The target is a DUF4065 domain protein from Campylobacterales.

Target sequence: MKKHEAIIAYIVKHFRESGVVKTKLLKLLWFAHREFMYAYSKNLSELKFIKLPHGPVPKIKEAQKTLDHEKILSKIIDDGILKLENRNGYDYFLCNIDIDVDKFFEPSEICILDETLYELENLSATKLSELSHDSQWNALNMGDTMLVESVFLRDVVEIPESELETLRAKYL

Starting minibinder: MSEEEELTEEERDKEILEELIIIKKEAQYIIKYFIKEAANGDDEARKQLRETLKSMRQIYKELKEILEEN

A model of the two together, with the target as the first chain:
């Protein structure tokens, strides 16, 4: 089991028997990487992210191939780590194996994963997708790489310019 | 408070606001134009980007706090 696979499995296992749909899983993966970068100035995993319509999705380079998010998830299913259950026409990811947390994760990584999950677990896939459409997402073209490091500018670029212009007019 | 202090503080606040606007525009420029370049760079380029972005965040935060305290 690779590091990024363990992270994905950890997120899915959090939802127990309820499972989690693909879009929500992929957004939680993005936000966990962002929060880890914000707290520790380090990447949580080797995953890279790209712009798609519902927000950032992961990709990874293995040997001389690039695996997109569909292939990443298919591999984890084929390896027996995750499974899909169709419920009323929707596919839910479930994790039925035990994850040896001490083998795969440092305490700081678990802290960030748990905090991310507790903050976002009750948001819908639609709401999480909307939250991921930040200033970076809007500035890029579909398929462009989205850098996790943009999290450091979250408090700078997400303030409306109209708010600053209102303050400027007050002092001019 | 004296009238001199109010006028000086107003001039300082105006300069701080201009710096916040400049930093915000620089951050927007970085997101639009430099993030792609850093994404294709090596690990050292990404480390340098991290430190630059952290510094901009810290400066912005400090200036904004000064402005809001007045």
């Amino acid at each position: 089991m690779k590091k990024h696979e363990a992270i994905i499995a950890y997120i899915v296992k959090h939802f127990r028997e309820s499972g989690v749909v693909k879009t929500k899983l992929l957004k939680l993966l993005w936000f966990a990487h962002r929060e880890f970068m914000y707290a520790y100035s380090k990447n949580l995993s080797e995953l890279k992210f790209i712009k798609l319509p519902h927000g950032p999705v992961p990709k990874i380079k293995e040997a001389q191939k690039t695996l997109d998010h569909e292939k990443i998830l298919s591999k984890i299913i084929d390896d027996g780590i995750l499974k899909l259950e169709n419920r009323n026409g929707y596919d839910y990811f479930l994790c039925n194996i035990d994850i040896d947390v001490d083998k795969f994760f440092e305490p700081s990584e678990i802290c960030i994963l748990d905090e991310t999950l507790y903050e976002l677990e009750n948001l819908s896939a639609t709401k999480l997708s909307e939250l991921s459409h930040d200033s970076q997402w809007n500035a890029l073209n579909m398929g462009d790489t989205m850098l996790v490091e943009s999290v450091f500018l979250r408090d700078v670029v997400e303030i409306p310019e109209s708010e600053l212009e209102t303050l400027r007019a007050k002092y001019l | 408070m004296s009238e001199e202090e109010e006028l000086t503080e107003e001039e300082r606040d105006k300069e701080i606001l201009e710096e916040l606007i400049i930093i915000k525009k620089e951050a927007q420029y970085i997101i639009k134009y430099f993030i792609k370049e850093a994404a294709n760079g090596d690990d050292e380029a990404r480390k340098q980007l991290r430190e630059t972005l952290k510094s901009m965040r810290q400066i912005y935060k400090e200036l904004k706090e000064i402005l809001e305290e007045n």

All structures and binding outcomes here came from structure prediction, and none was measured.

## Round 1: I35F

With I35F, in the binder's first helix, computed binding went up sharply. The isoleucine had rested against the target's Q136 and L147, and the phenylalanine kept both while also reaching E149 and S150. A larger side chain that was still entirely nonpolar probably filled this patch better. The swap became part of the baseline.

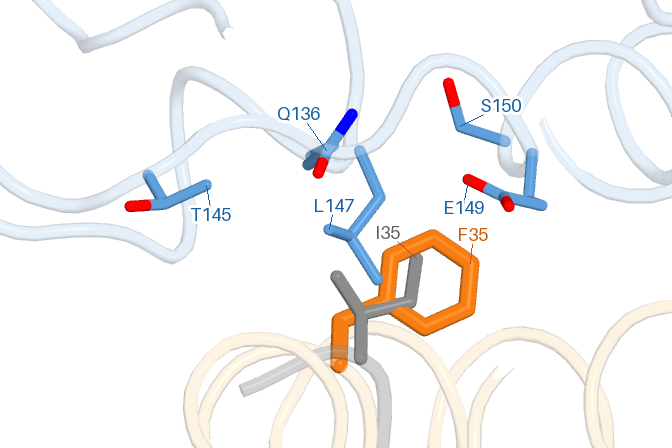
I35F beside target Q136, T145, L147, E149 and S150, with the old side chain in gray, the new one in orange and target residues in blue. These views use one predicted model apiece and draw its polar contacts as dashes; the discussion ignores those that don't recur across predictions.

## Round 2: D13N

D13N, early in helix 1, raised computed binding. The aspartate had only grazed target Y171, whereas the asparagine settled against it, perhaps because a neutral amide is easier to shield from water than a carboxylate. Binder L67 also gained a backbone hydrogen bond to Y171. Binder K24 traded its packing against target V156 and E161 for a salt bridge with E161 and contact with L164. The swap was carried forward.

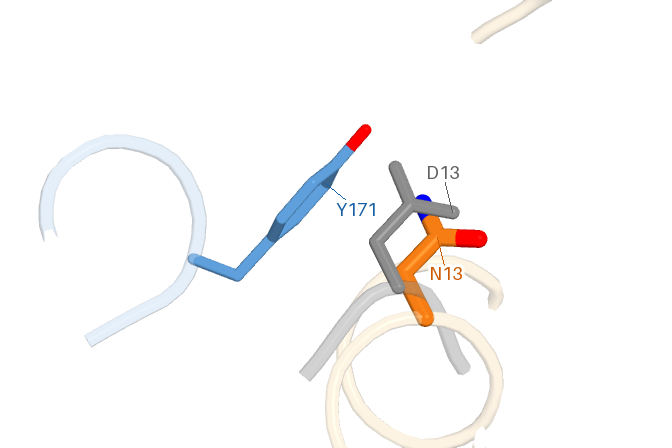
D13N next to target Y171.

## Round 3: I23N

Computed binding dropped steeply with I23N, in helix 1. Both side chains merely brushed target V156, and the binder even gained contacts elsewhere, including a hydrogen bond from its Y60 to the backbone of target D155. The interface therefore did not explain the loss. Possibly the isoleucine supported the binder's own fold, a job poorly suited to polar, helix-disfavoring asparagine. The baseline kept I23.

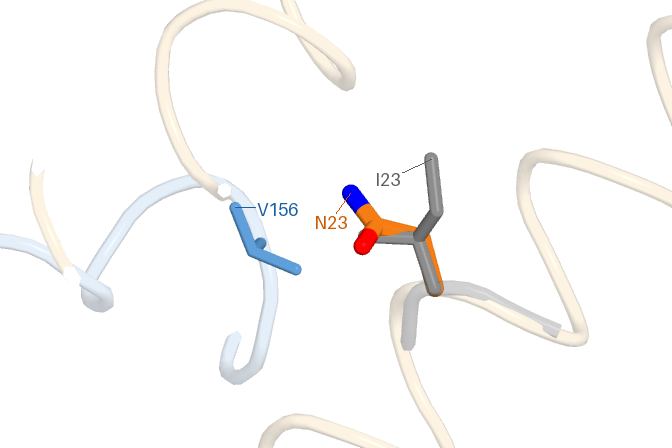
I23N near target V156.

## Round 4: R50Q

R50Q, in helix 2, sent computed binding down. The arginine had lain against target M37, E149 and F152, forming a salt bridge with E149 and a hydrogen bond to the backbone of S41. Glutamine still touched S41, E149 and F152 but made neither polar link, which suggests that arginine's charge and reach both mattered. The swap was discarded.

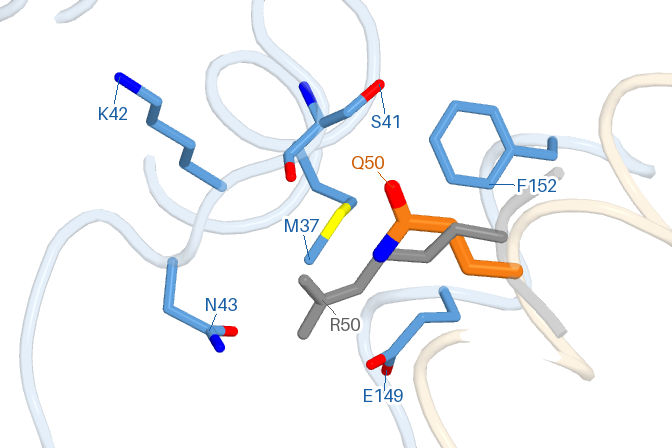
R50Q among target M37, S41, K42, N43, E149 and F152.

## Round 5: A27G

A27G, in helix 1, left computed binding about level. Alanine's methyl group had sat against target L153, while glycine only skimmed L153 and V157. The backbone hydrogen bond between binder L67 and target Y171 also disappeared. Neither loss seemed to cost much, but with nothing gained, A27 stayed.

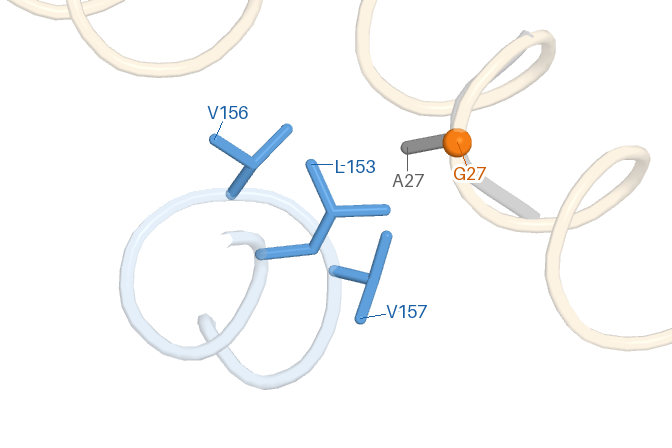
A27G with target L153, V156 and V157.

## Round 6: A39S

Computed binding hardly moved with A39S, near the end of helix 1. Serine kept alanine's contact with target T145 and added L147, while binder K24 lost its salt bridge to target E161. The new hydroxyl found no hydrogen-bond partner on the target, and either small residue appeared to fit. The baseline retained alanine.

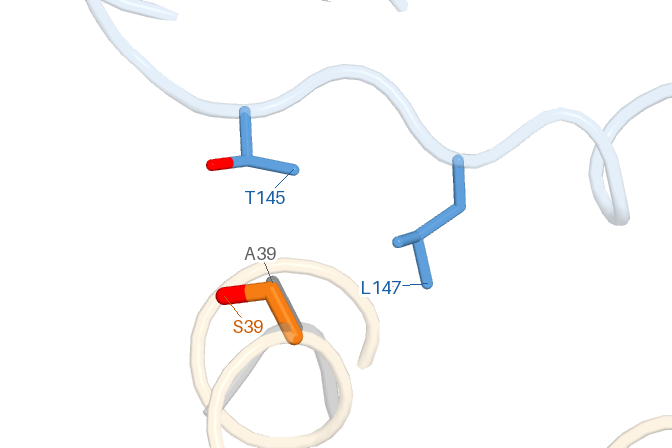
A39S beside target T145 and L147.

## Round 7: K54N

The helix 2 swap K54N lowered computed binding. Like lysine, asparagine hydrogen-bonded to target S41 and leaned on F152, so the direct contacts offered no clear reason. One turn away, however, binder R50 lost its hydrogen bond to the S41 backbone. That may have contributed, as may asparagine's weaker preference for helices. K54 remained.

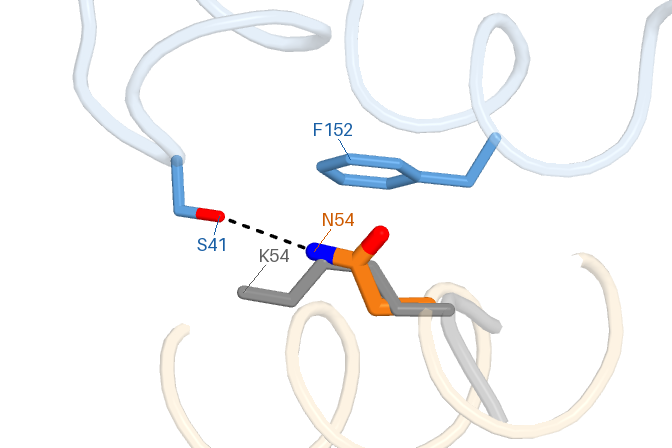
K54N with target S41 and F152.

## Round 8: F35Y

After F35Y, in helix 1, computed binding went far down. Tyrosine preserved the contacts with target Q136, L147 and S150 but lost E149, and binder R50 again let go of the target's S41 backbone. The two rings differ only by a hydroxyl, so the site probably lacked either room or a polar partner for that group. Phenylalanine stayed in the baseline.

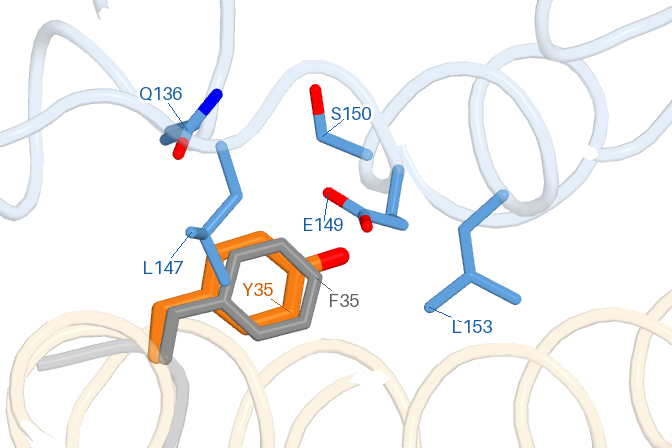
F35Y among target Q136, L147, E149, S150 and L153.

## Round 9: L53N

L53N, in helix 2, caused a large fall in computed binding. Leucine had nestled among target E149, F152 and L153. Asparagine held on to F152 and hydrogen-bonded to target S41 and the Y38 backbone, but the binder shifted position, and its A27 and I31 came away from target L153. The new hydrogen bonds apparently could not replace a well-fitted hydrophobic contact. The swap was dropped.

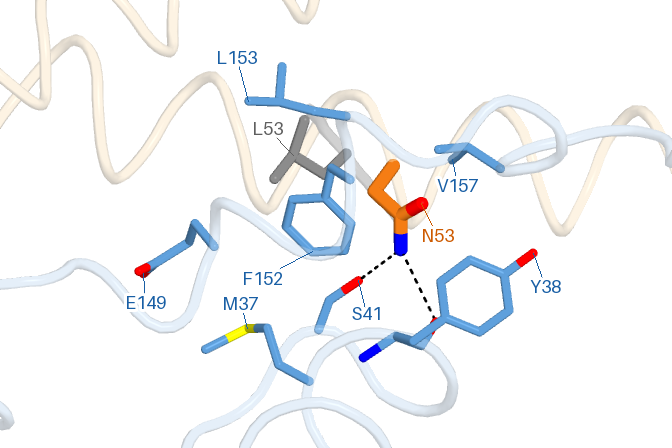
L53N with target M37, Y38, S41, E149, F152, L153 and V157.

## Round 10: L53W

With L53W at the same position, computed binding fell far below the baseline. Tryptophan lay against target Y38 and F152 and hydrogen-bonded to the Y38 backbone, giving up leucine's contacts with E149 and L153. The indole was probably too bulky for the space leucine had occupied, so a large hydrophobic surface was not enough. L53 was retained.

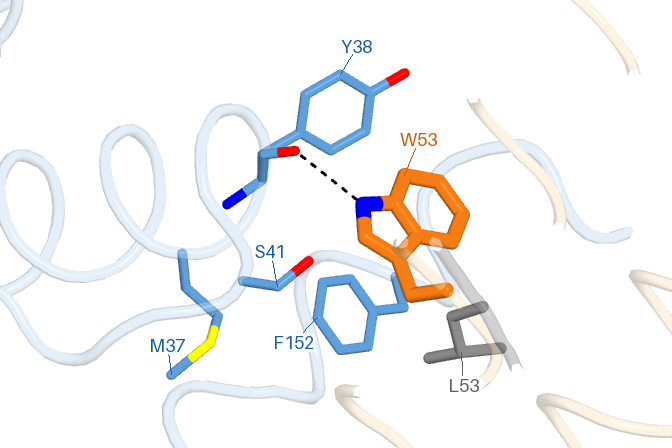
L53W near target M37, Y38, S41 and F152, with the old binder overlaid on the new pose.

## Round 11: K61M

Computed binding went up with K61M, in helix 2. The lysine had made no consistent contact with the target, and methionine came only lightly against D155. The benefit may have been indirect: binder R57 gained a salt bridge to target D155, perhaps helped by the removal of a neighboring positive charge. Although binder K24 lost its salt bridge to target E161, this design became the baseline.

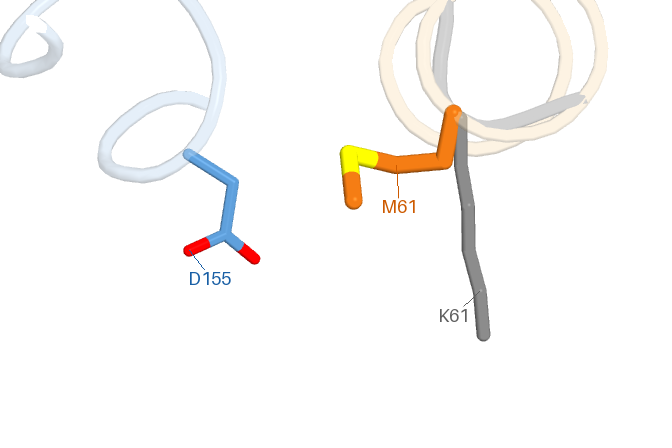
K61M next to target D155.

## Round 12: M56I

M56I, in helix 2, made no real difference to computed binding. Isoleucine sat more firmly against target L153 than methionine had, and binder F35 picked up contact with target E149. The extra packing brought no evident benefit, so either hydrophobic residue seemed adequate. The baseline kept methionine.

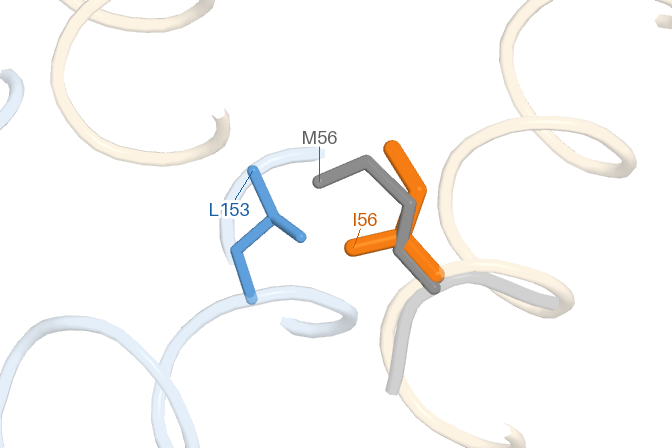
M56I beside target L153.

## Round 13: I21L

With I21L, in helix 1, computed binding held roughly steady. Isoleucine had made glancing contact with target L164 and R168, while leucine rested more fully on L164. This position appeared to tolerate a change in branching between two equally sized hydrophobic residues. The swap was not adopted.

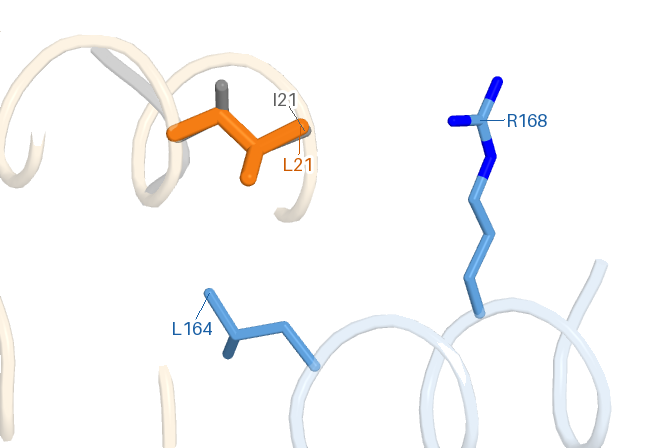
I21L near target L164 and R168.

## Round 14: I23N

I23N, this time on the baseline containing M61, drove computed binding sharply down. As before, neither residue did more than graze target V156. Binder R46 lost its packing against target E149, while binder K24, A27 and F35 gained contacts, leaving no clear explanation at the interface. The repeat was consistent with a role for I23 within the binder itself, and isoleucine stayed.

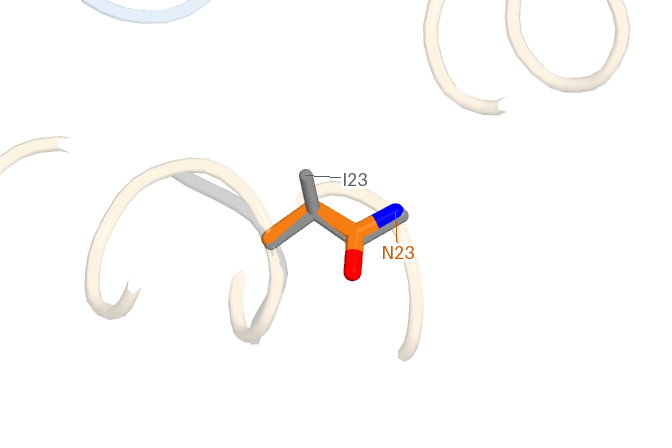
I23N, with no target residue close enough to be drawn.

## Round 15: L53F

L53F, in helix 2, brought computed binding down by a wide margin. Phenylalanine touched the same target residues as leucine: E149, F152 and L153. Elsewhere, binder F35 and M56 gained contact with target L153, but binder K32 and R46 lost their packing against target A139 and E149, respectively. Together with the asparagine and tryptophan results, this suggested that the site needed leucine's size and shape as well as its hydrophobicity. The swap was rejected.

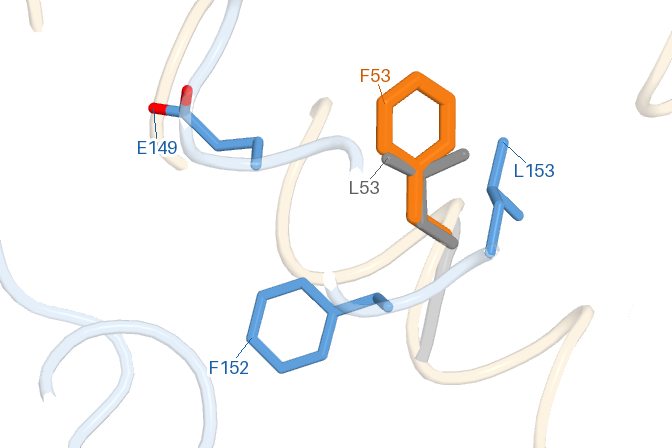
L53F among target E149, F152 and L153.

## The final design

The best design carried D13N + I35F + K61M. Its computed binding was far above that of the starting design, and its interface was predicted with confidence.

Final sequence: MSEEEELTEEERNKEILEELIIIKKEAQYIIKYFFKEAANGDDEARKQLRETLKSMRQIYMELKEILEEN

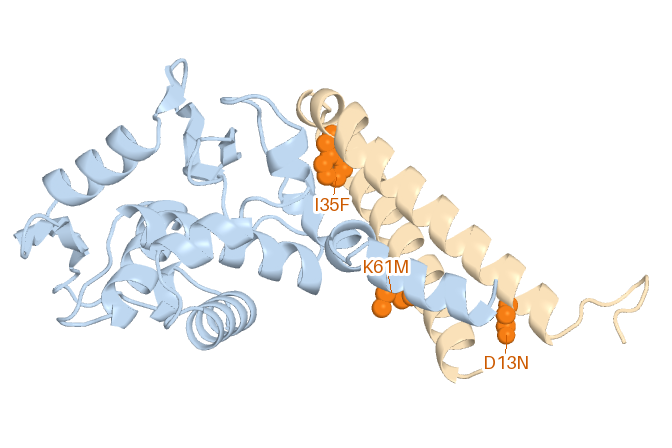
The final complex, with the target in pale blue, the binder in pale orange and the side chains changed by D13N + I35F + K61M as orange spheres.

## What this target wants

The predictions favored closely fitted nonpolar side chains at two binder positions: phenylalanine at 35, against target Q136, L147 and S150, and leucine at 53, against target E149, F152 and L153. Beside them, they favored long, positively charged residues, with binder R50 pairing with target E149 and binder K54 hydrogen-bonding to target S41. Further out, neutral residues did better than the original charged ones: asparagine at binder position 13, against target Y171, and methionine at 61, near the salt bridge between binder R57 and target D155.

The predictions argued against tyrosine at binder position 35, asparagine or bulky aromatics at 53, and shorter neutral amides at 50 and 54. They also strongly preferred isoleucine to asparagine at 23, despite its minimal contact with the target. The modest swaps tried at 21, 27, 39 and 56 changed little, and added contacts alone were no assurance that computed binding would go up.